# Substitutions in a minibinder against BcsD

The target was the cellulose biosynthesis protein BcsD from Morganellaceae, possibly a single domain of it: MTQAENKLRDIGKDIAQRYPLPDSENIQSLESHINQVLTLFKWGFVTISPAMSELLLVHCAWPHFSANEEEANWRAASASVLEGLYEGWLTHQGGNDKMHVHRQATDAKDAFIFRYANSSSDK

The starting design was a 69-residue helical minibinder: SSAFEFLKDNPGFKALIDGIIKQIKIDHRAGDPTAKERLKFLMDLVKRYGLEKKYRNALKKAVDFIENN

In silico complex, binder last:
């Protein structure tokens, strides 16, 4: 992780603190609350799918403001901010400090894929 | 702050800030009542991370746009 990526994650966490989610009792409610805030920023929407010990977050429809080189930088920055944003929100919803959000590699041009999972195996 | 010195020349961070400002202007012209509040949030965020000098002109122009449109 670069220093710039870490700082962008910190910006995402700061946004999460300034726009906290209401208490969410299930995944459907959590998804709805997150999407209400994403609509405020016009940053698209998320679909959250549960797995055994993790959540899969598929984020679509973020704004595209450039072509070519600026779009690649925009996508990379957006992914880092979203990692921090989702991690900040999910941790405050009852996650512990061992659960983290990381982007998952994908060939999709129109979606980010994130996983919220325990990273203790990454020692 | 020196912790954010790397961000001022990062093209991804610049594109992020420019994109947020552009979307705020678009939404304001479309009648979205949240645009002004979102600009104030962005200005506070930029100030909190010590980047207000770098983005002062862009943020001032965005404020002027909202006040005059």
């Amino acid at each position: 992780m670069t220093q710039a990526e870490n700082k962008l994650r910190d910006i995402g966490k700061d946004i999460a603190q300034r726009y906290p989610l209401p208490d969410s009792e299930n995944i459907q409610s959590l998804e709805s609350h997150i999407n209400q805030v994403l609509t405020l920023f016009k940053w698209g929407f998320v679909t959250i799918s549960p797995a055994m010990s993790e959540l899969l977050l598929v984020h679509c429809a973020w704004p595209h403001f450039s072509a070519n080189e600026e779009e690649a930088n925009w996508r990379a920055a957006s992914a880092s901010v979203l990692e921090g944003l989702y991690e900040g929100w999910l941790t405050h919803q009852g996650g512990n400090d061992k659960m983290h959000v990381h982007r998952q590699a994908t060939d999709a041009k129109d979606a980010f894929i994130f996983r919220y999972a325990n990273s203790s195996s990454d020692k | 702050s020196s912790a954010f010195e790397f961000l001022k020349d990062n093209p991804g961070f610049k594109a992020l800030i420019d994109g947020i400002i552009k979307q705020i202007k678009i939404d304001h012209r479309a009648g979205d009542p949240t645009a002004k509040e979102r600009l104030k949030f962005l200005m506070d965020l930029v100030k909190r991370y010590g980047l207000e000098k770098k983005y002062r002109n862009a943020l001032k122009k965005a404020v002027d746009f909202i006040e005059n449109n």

The target site comprised helical stretches around Q3–R18, L40–F41 and E70–V81, with loop residues Y19, K42, W43 and P63–S66. Nothing was assayed; every structure and every effect on binding was computed.

Each variant was made from the best design so far, called the template, and compared with it. All substitutions were in the binder. The starting design, the first template, could not be placed on the target with confidence.

## L16E/L45Q

The L16E/L45Q variant was predicted to bind more weakly than the template. Leucines in helices 2 and 3 became polar, possibly removing useful hydrophobic surface, but neither design had a reliable pose to support that reading.

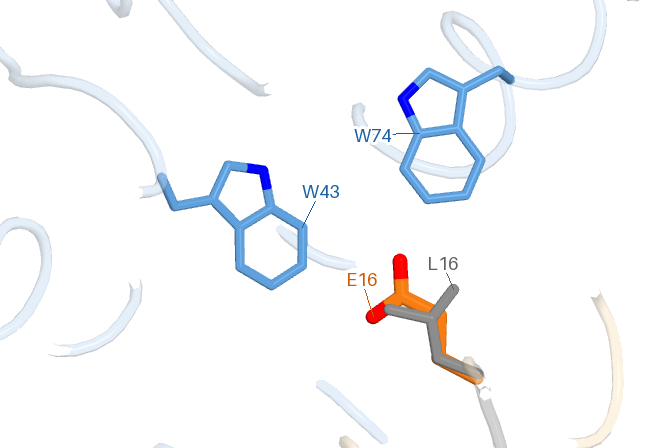
L16E near target W43 and W74, with the old binder laid onto the new pose (old side chain gray, new orange, target residues blue). Throughout, dashed lines are the polar contacts of just the one model drawn; the description keeps to bonds found in a majority of the models.

## F4V/N10K

The affinity of F4V/N10K was estimated to be lower than the template's. Helix 1 lost an aromatic ring and the following loop gained a positive charge. Placement remained uncertain, and the two effects could not be separated.

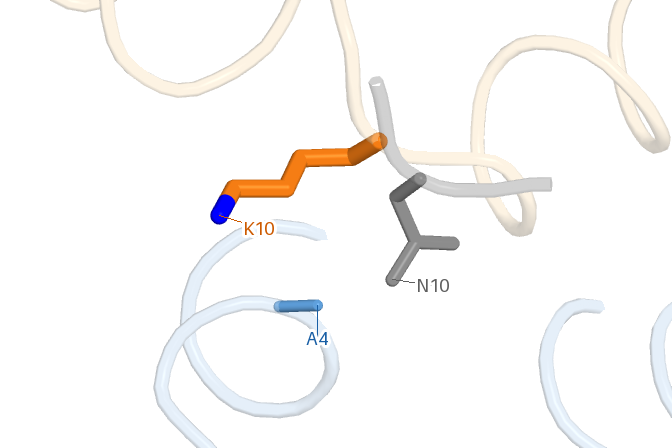
N10K beside target A4.

## P11N

With P11N, the model gave a looser binder. Proline often suits the start of a helix, so asparagine may have destabilized the beginning of helix 2, though there were no dependable contacts to interpret.

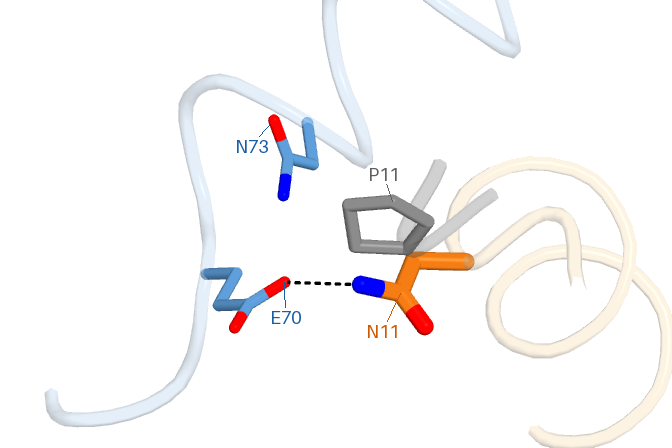
P11N with target E70 and N73.

## A15F

Taken alone, A15F was predicted to disfavor binding. It put a large ring in place of a methyl group on helix 2. Crowding was plausible, but the pose was again unresolved.

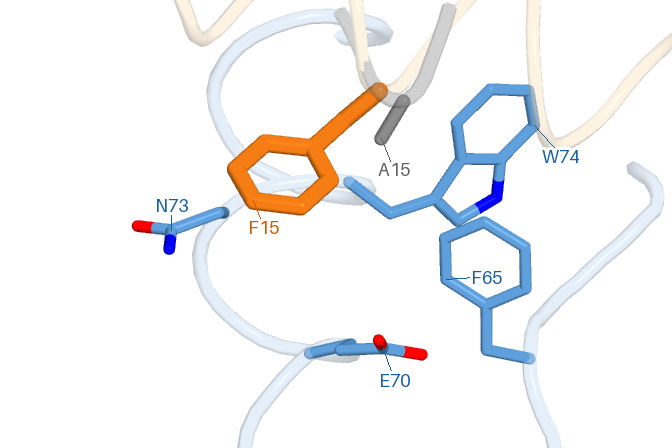
A15F among target F65, E70, N73 and W74.

## L7P

Computed binding strength for L7P fell below the template's. Proline lacks the backbone NH used in helical hydrogen bonding and may have disturbed helix 1. Neither design docked convincingly, and the starting sequence remained the template.

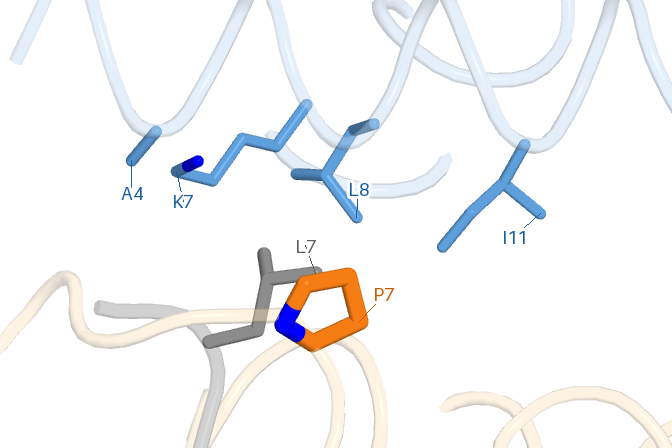
L7P with target A4, K7, L8 and I11.

## Q23N

The Q23N variant's affinity was estimated to be far higher than the template's. Shortening this helix 2 amide by one methylene produced a well-defined complex, with N23 resting against target P63. Asparagine may have fitted that loop better, although this contact hardly explained so large a change. Q23N became the template.

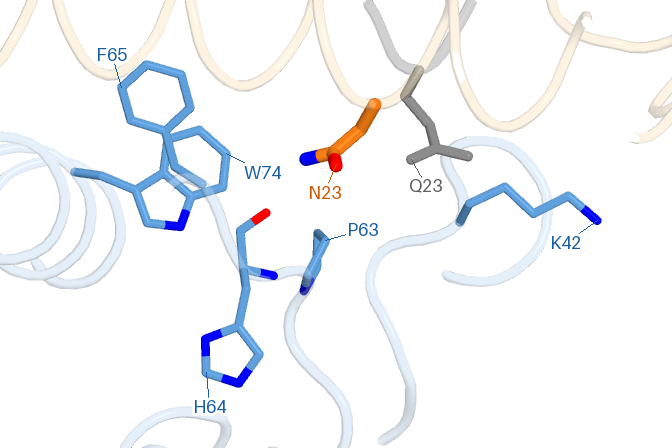
Q23N with target K42, P63, H64, F65 and W74.

## F41H

F41H gave a far looser binder in the model. The binder's F41, on helix 3, had nestled against target I15, Y19 and F41; with histidine, the defined pose disappeared. A smaller, polar ring was presumably a poor match for this hydrophobic patch.

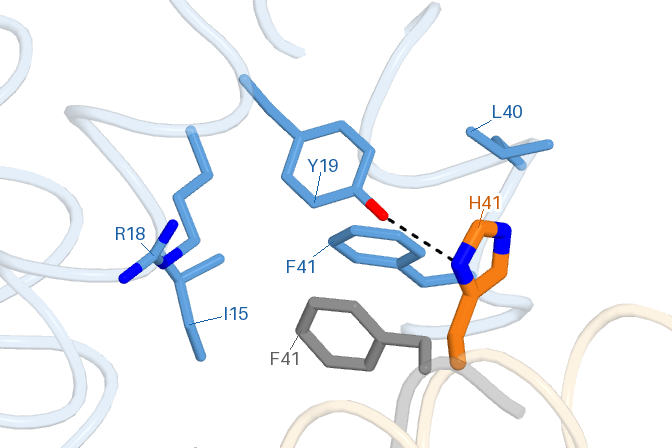
Binder F41H with target I15, R18, Y19, L40 and F41.

## F6T/A15L

Together, F6T/A15L were predicted to disfavor binding strongly. F6 had lain against target Q3, A4 and K7, and A15 against target N73 and W74, but the variant had no reliable placement. Lost nonpolar surface at position 6 or added bulk at 15 could have been responsible.

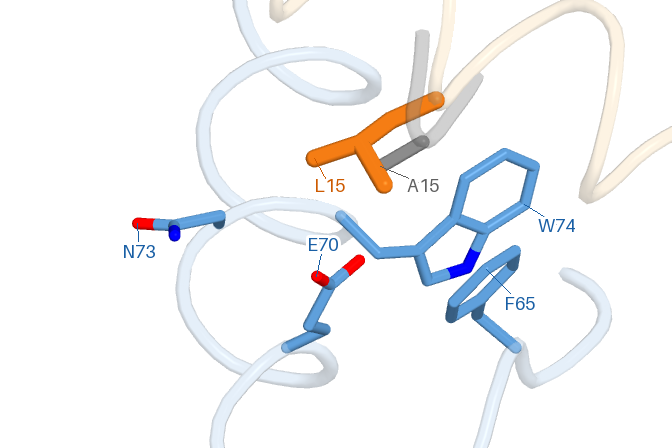
A15L with target F65, E70, N73 and W74.

## L45A

Predicted binding strength for L45A was far below the template's. L45, one helical turn from the binder's F41, had contacted target I11. Alanine was probably too short to cover that hydrophobic side chain, and the complex became uncertain.

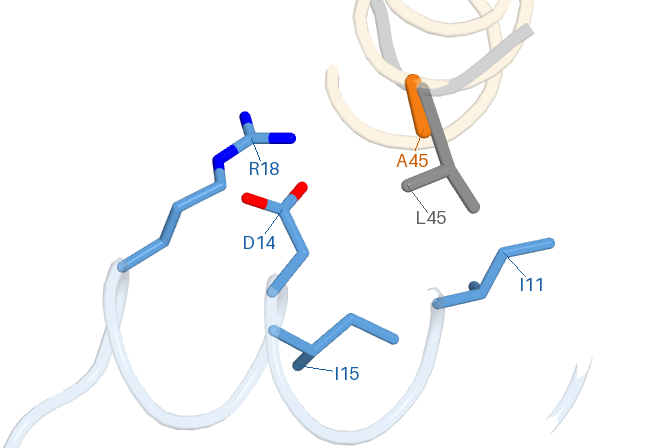
L45A laid onto the earlier pose, with target I11, D14, I15 and R18.

## L45F

The affinity of L45F was also estimated to be far lower, again without a trustworthy pose. Phenylalanine is hydrophobic but broader and flatter than leucine. Alongside L45A, this suggested that the space beside target I11 required a particular size and shape.

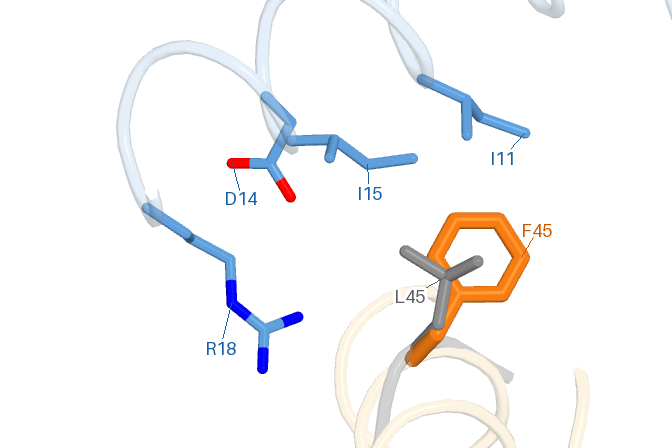
L45F laid onto the earlier pose, with target I11, D14, I15 and R18.

## F6I

F6I produced a far tighter binder in the model. Isoleucine met the same target residues as phenylalanine: Q3, A4 and K7. Nearby, binder A3 gained contact with target K7, while binder F4 left target K7, D10 and I11. The compact hydrophobic side chain may have let helix 1 settle more favorably. F6I joined Q23N in the template.

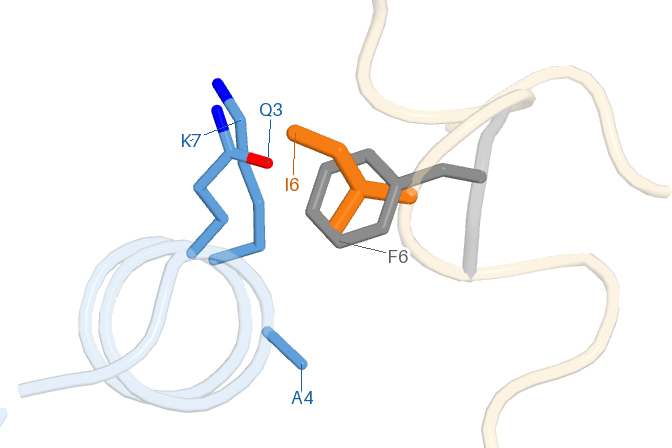
F6I with target Q3, A4 and K7.

## L16E

On its own, L16E was predicted to disfavor binding strongly. L16 had sat against target W74 and V81, and glutamate left the binder without a defined pose. Burying a carboxylate against nonpolar side chains is costly, which may also have contributed to the L16E/L45Q result.

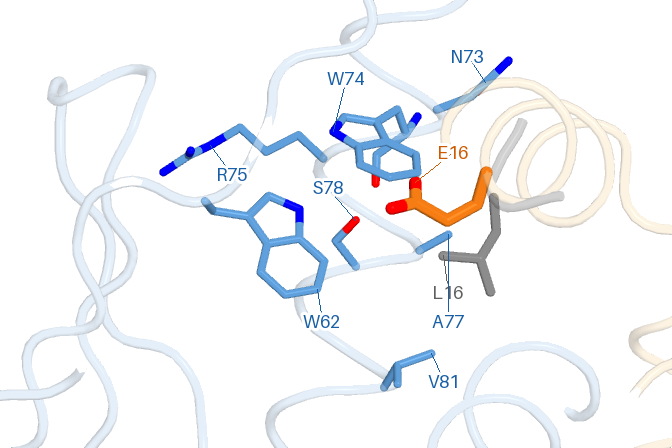
L16E laid onto the earlier pose, with target residues including W74, A77, S78 and V81.

## N23R

Computed binding strength for N23R was about level with the template's. In this template, N23 contacted target P63 and hydrogen-bonded to the backbone of target H64; arginine only grazed P63. Shifts elsewhere, including binder L7 and F13 reaching target L8, may have compensated. Evidently neither that hydrogen bond nor a short side chain was essential, and N23 was retained.

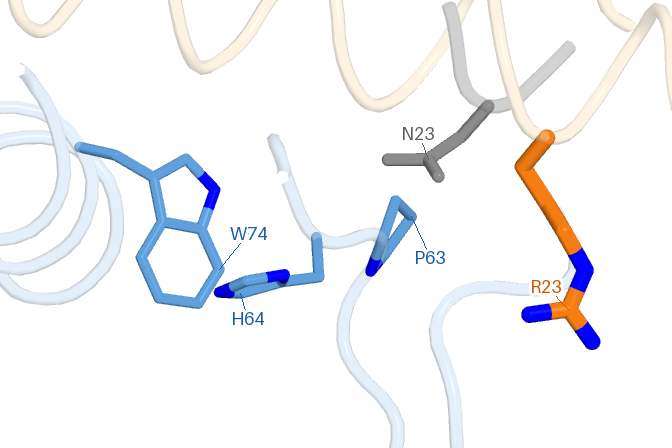
N23R with target P63, H64 and W74.

## D18L/Y49H

The affinity of D18L/Y49H was estimated to be higher than the template's. On helix 2, L18 kept aspartate's contact with target F65, offering the ring a nonpolar partner. On helix 3, H49 preserved tyrosine's contact with target I11 and its hydrogen bond to target D14, and now also packed against D14.

Elsewhere, the binder's S1 backbone gained a hydrogen bond to target K7, and binder L7 and L45 reached target A4 and I15, respectively. Either substitution could have driven the gain, and both were carried forward.

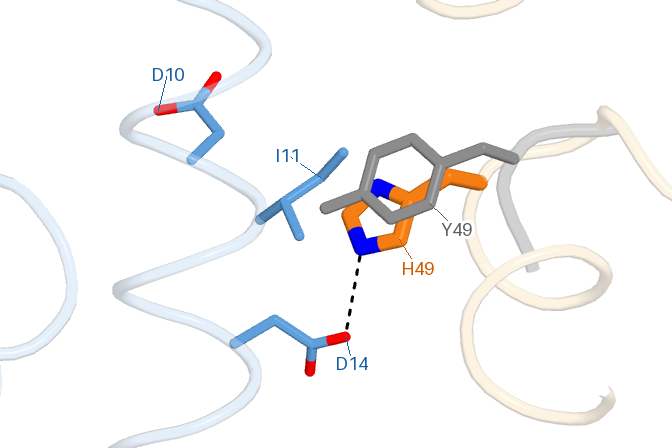
Y49H with target D10, I11 and D14.

## P11Q

P11Q yielded a looser binder in the model. Both side chains merely brushed target N73, but the S1 hydrogen bond was lost, along with contacts from binder I6 to target K7 and binder L7 to target A4. As with P11N, proline's value may have lain in shaping the backbone.

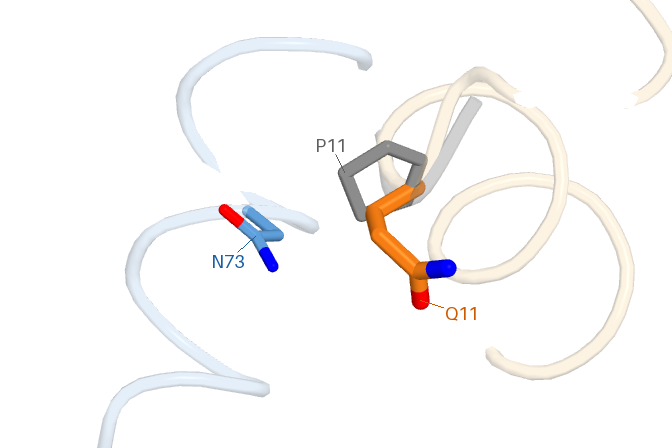
P11Q beside target N73.

## L7I/N23H

As a pair, L7I/N23H were predicted to disfavor binding. I7 kept contact with target K7 but lost target A4. H23 touched target P63, H64 and W74 but lacked asparagine's hydrogen bond, and the S1 hydrogen bond also disappeared. Since N23R had been tolerated, a less snug helix 1 was a plausible cause, though neither substitution was isolated.

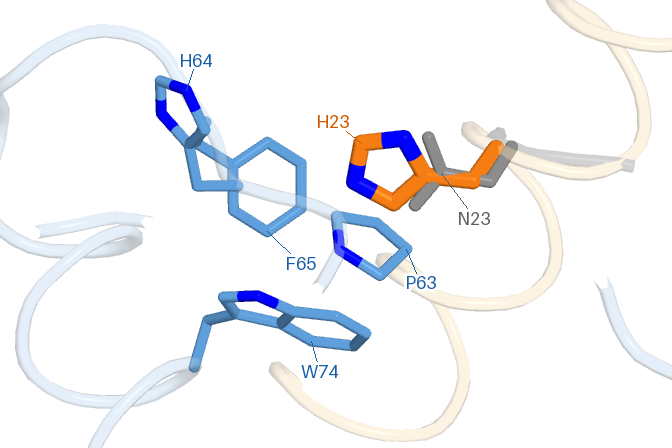
N23H with target P63, H64, F65 and W74.

## A15V/K22W

Predicted binding strength for A15V/K22W was far below the template's. V15 added target E70 to alanine's contacts with F65, N73 and W74. W22 lay against target F65 and S66 but lost lysine's hydrogen bond to the F65 backbone. That loss, or crowding at position 15, may have outweighed the extra contacts.

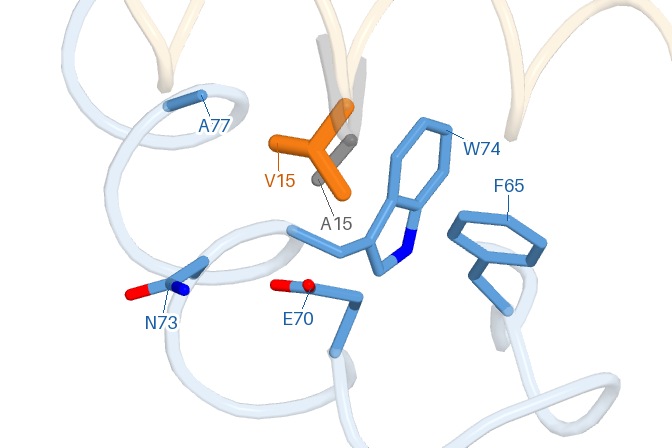
A15V with target F65, E70, N73, W74 and A77.

## The resulting design

The best design carried F6I/D18L/Q23N/Y49H, had a confidently modelled interface, and was predicted to bind far more strongly than the starting design: SSAFEILKDNPGFKALILGIIKNIKIDHRAGDPTAKERLKFLMDLVKRHGLEKKYRNALKKAVDFIENN

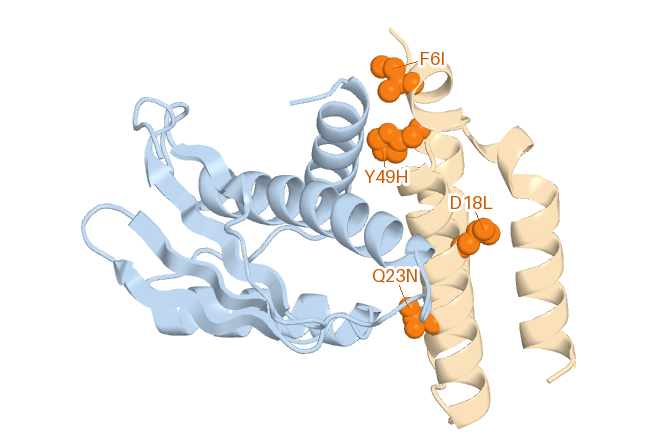
The final complex, with the target pale blue, the binder pale orange and side chains differing from the start as orange spheres.

## What this target wants from a binder

The predictions favored closely fitted hydrophobic side chains: binder F41 against target I15, Y19 and F41, binder L45 against target I11 and I15, and binder L16 against target W74 and V81. At target Q3, A4 and K7, they strongly preferred isoleucine to phenylalanine at binder position 6. Binder L18, beside target F65, and H49, beside target D14, were favored as a pair.

Polar contacts bordered this core. Binder K22, N23 and R38 hydrogen-bonded to the target backbone at F65, H64 and F41, respectively, although arginine served about as well at position 23, where glutamine fared much worse. Binder D44 and R48 formed salt bridges with target R18 and D14, respectively, but were never varied.

The predictions argued against charge at binder position 16, a polar ring at 41, shrinking or enlarging L45, and replacing P11. They also leaned toward keeping L7 and a small residue at 15, though those substitutions came either in pairs or without a reliable pose.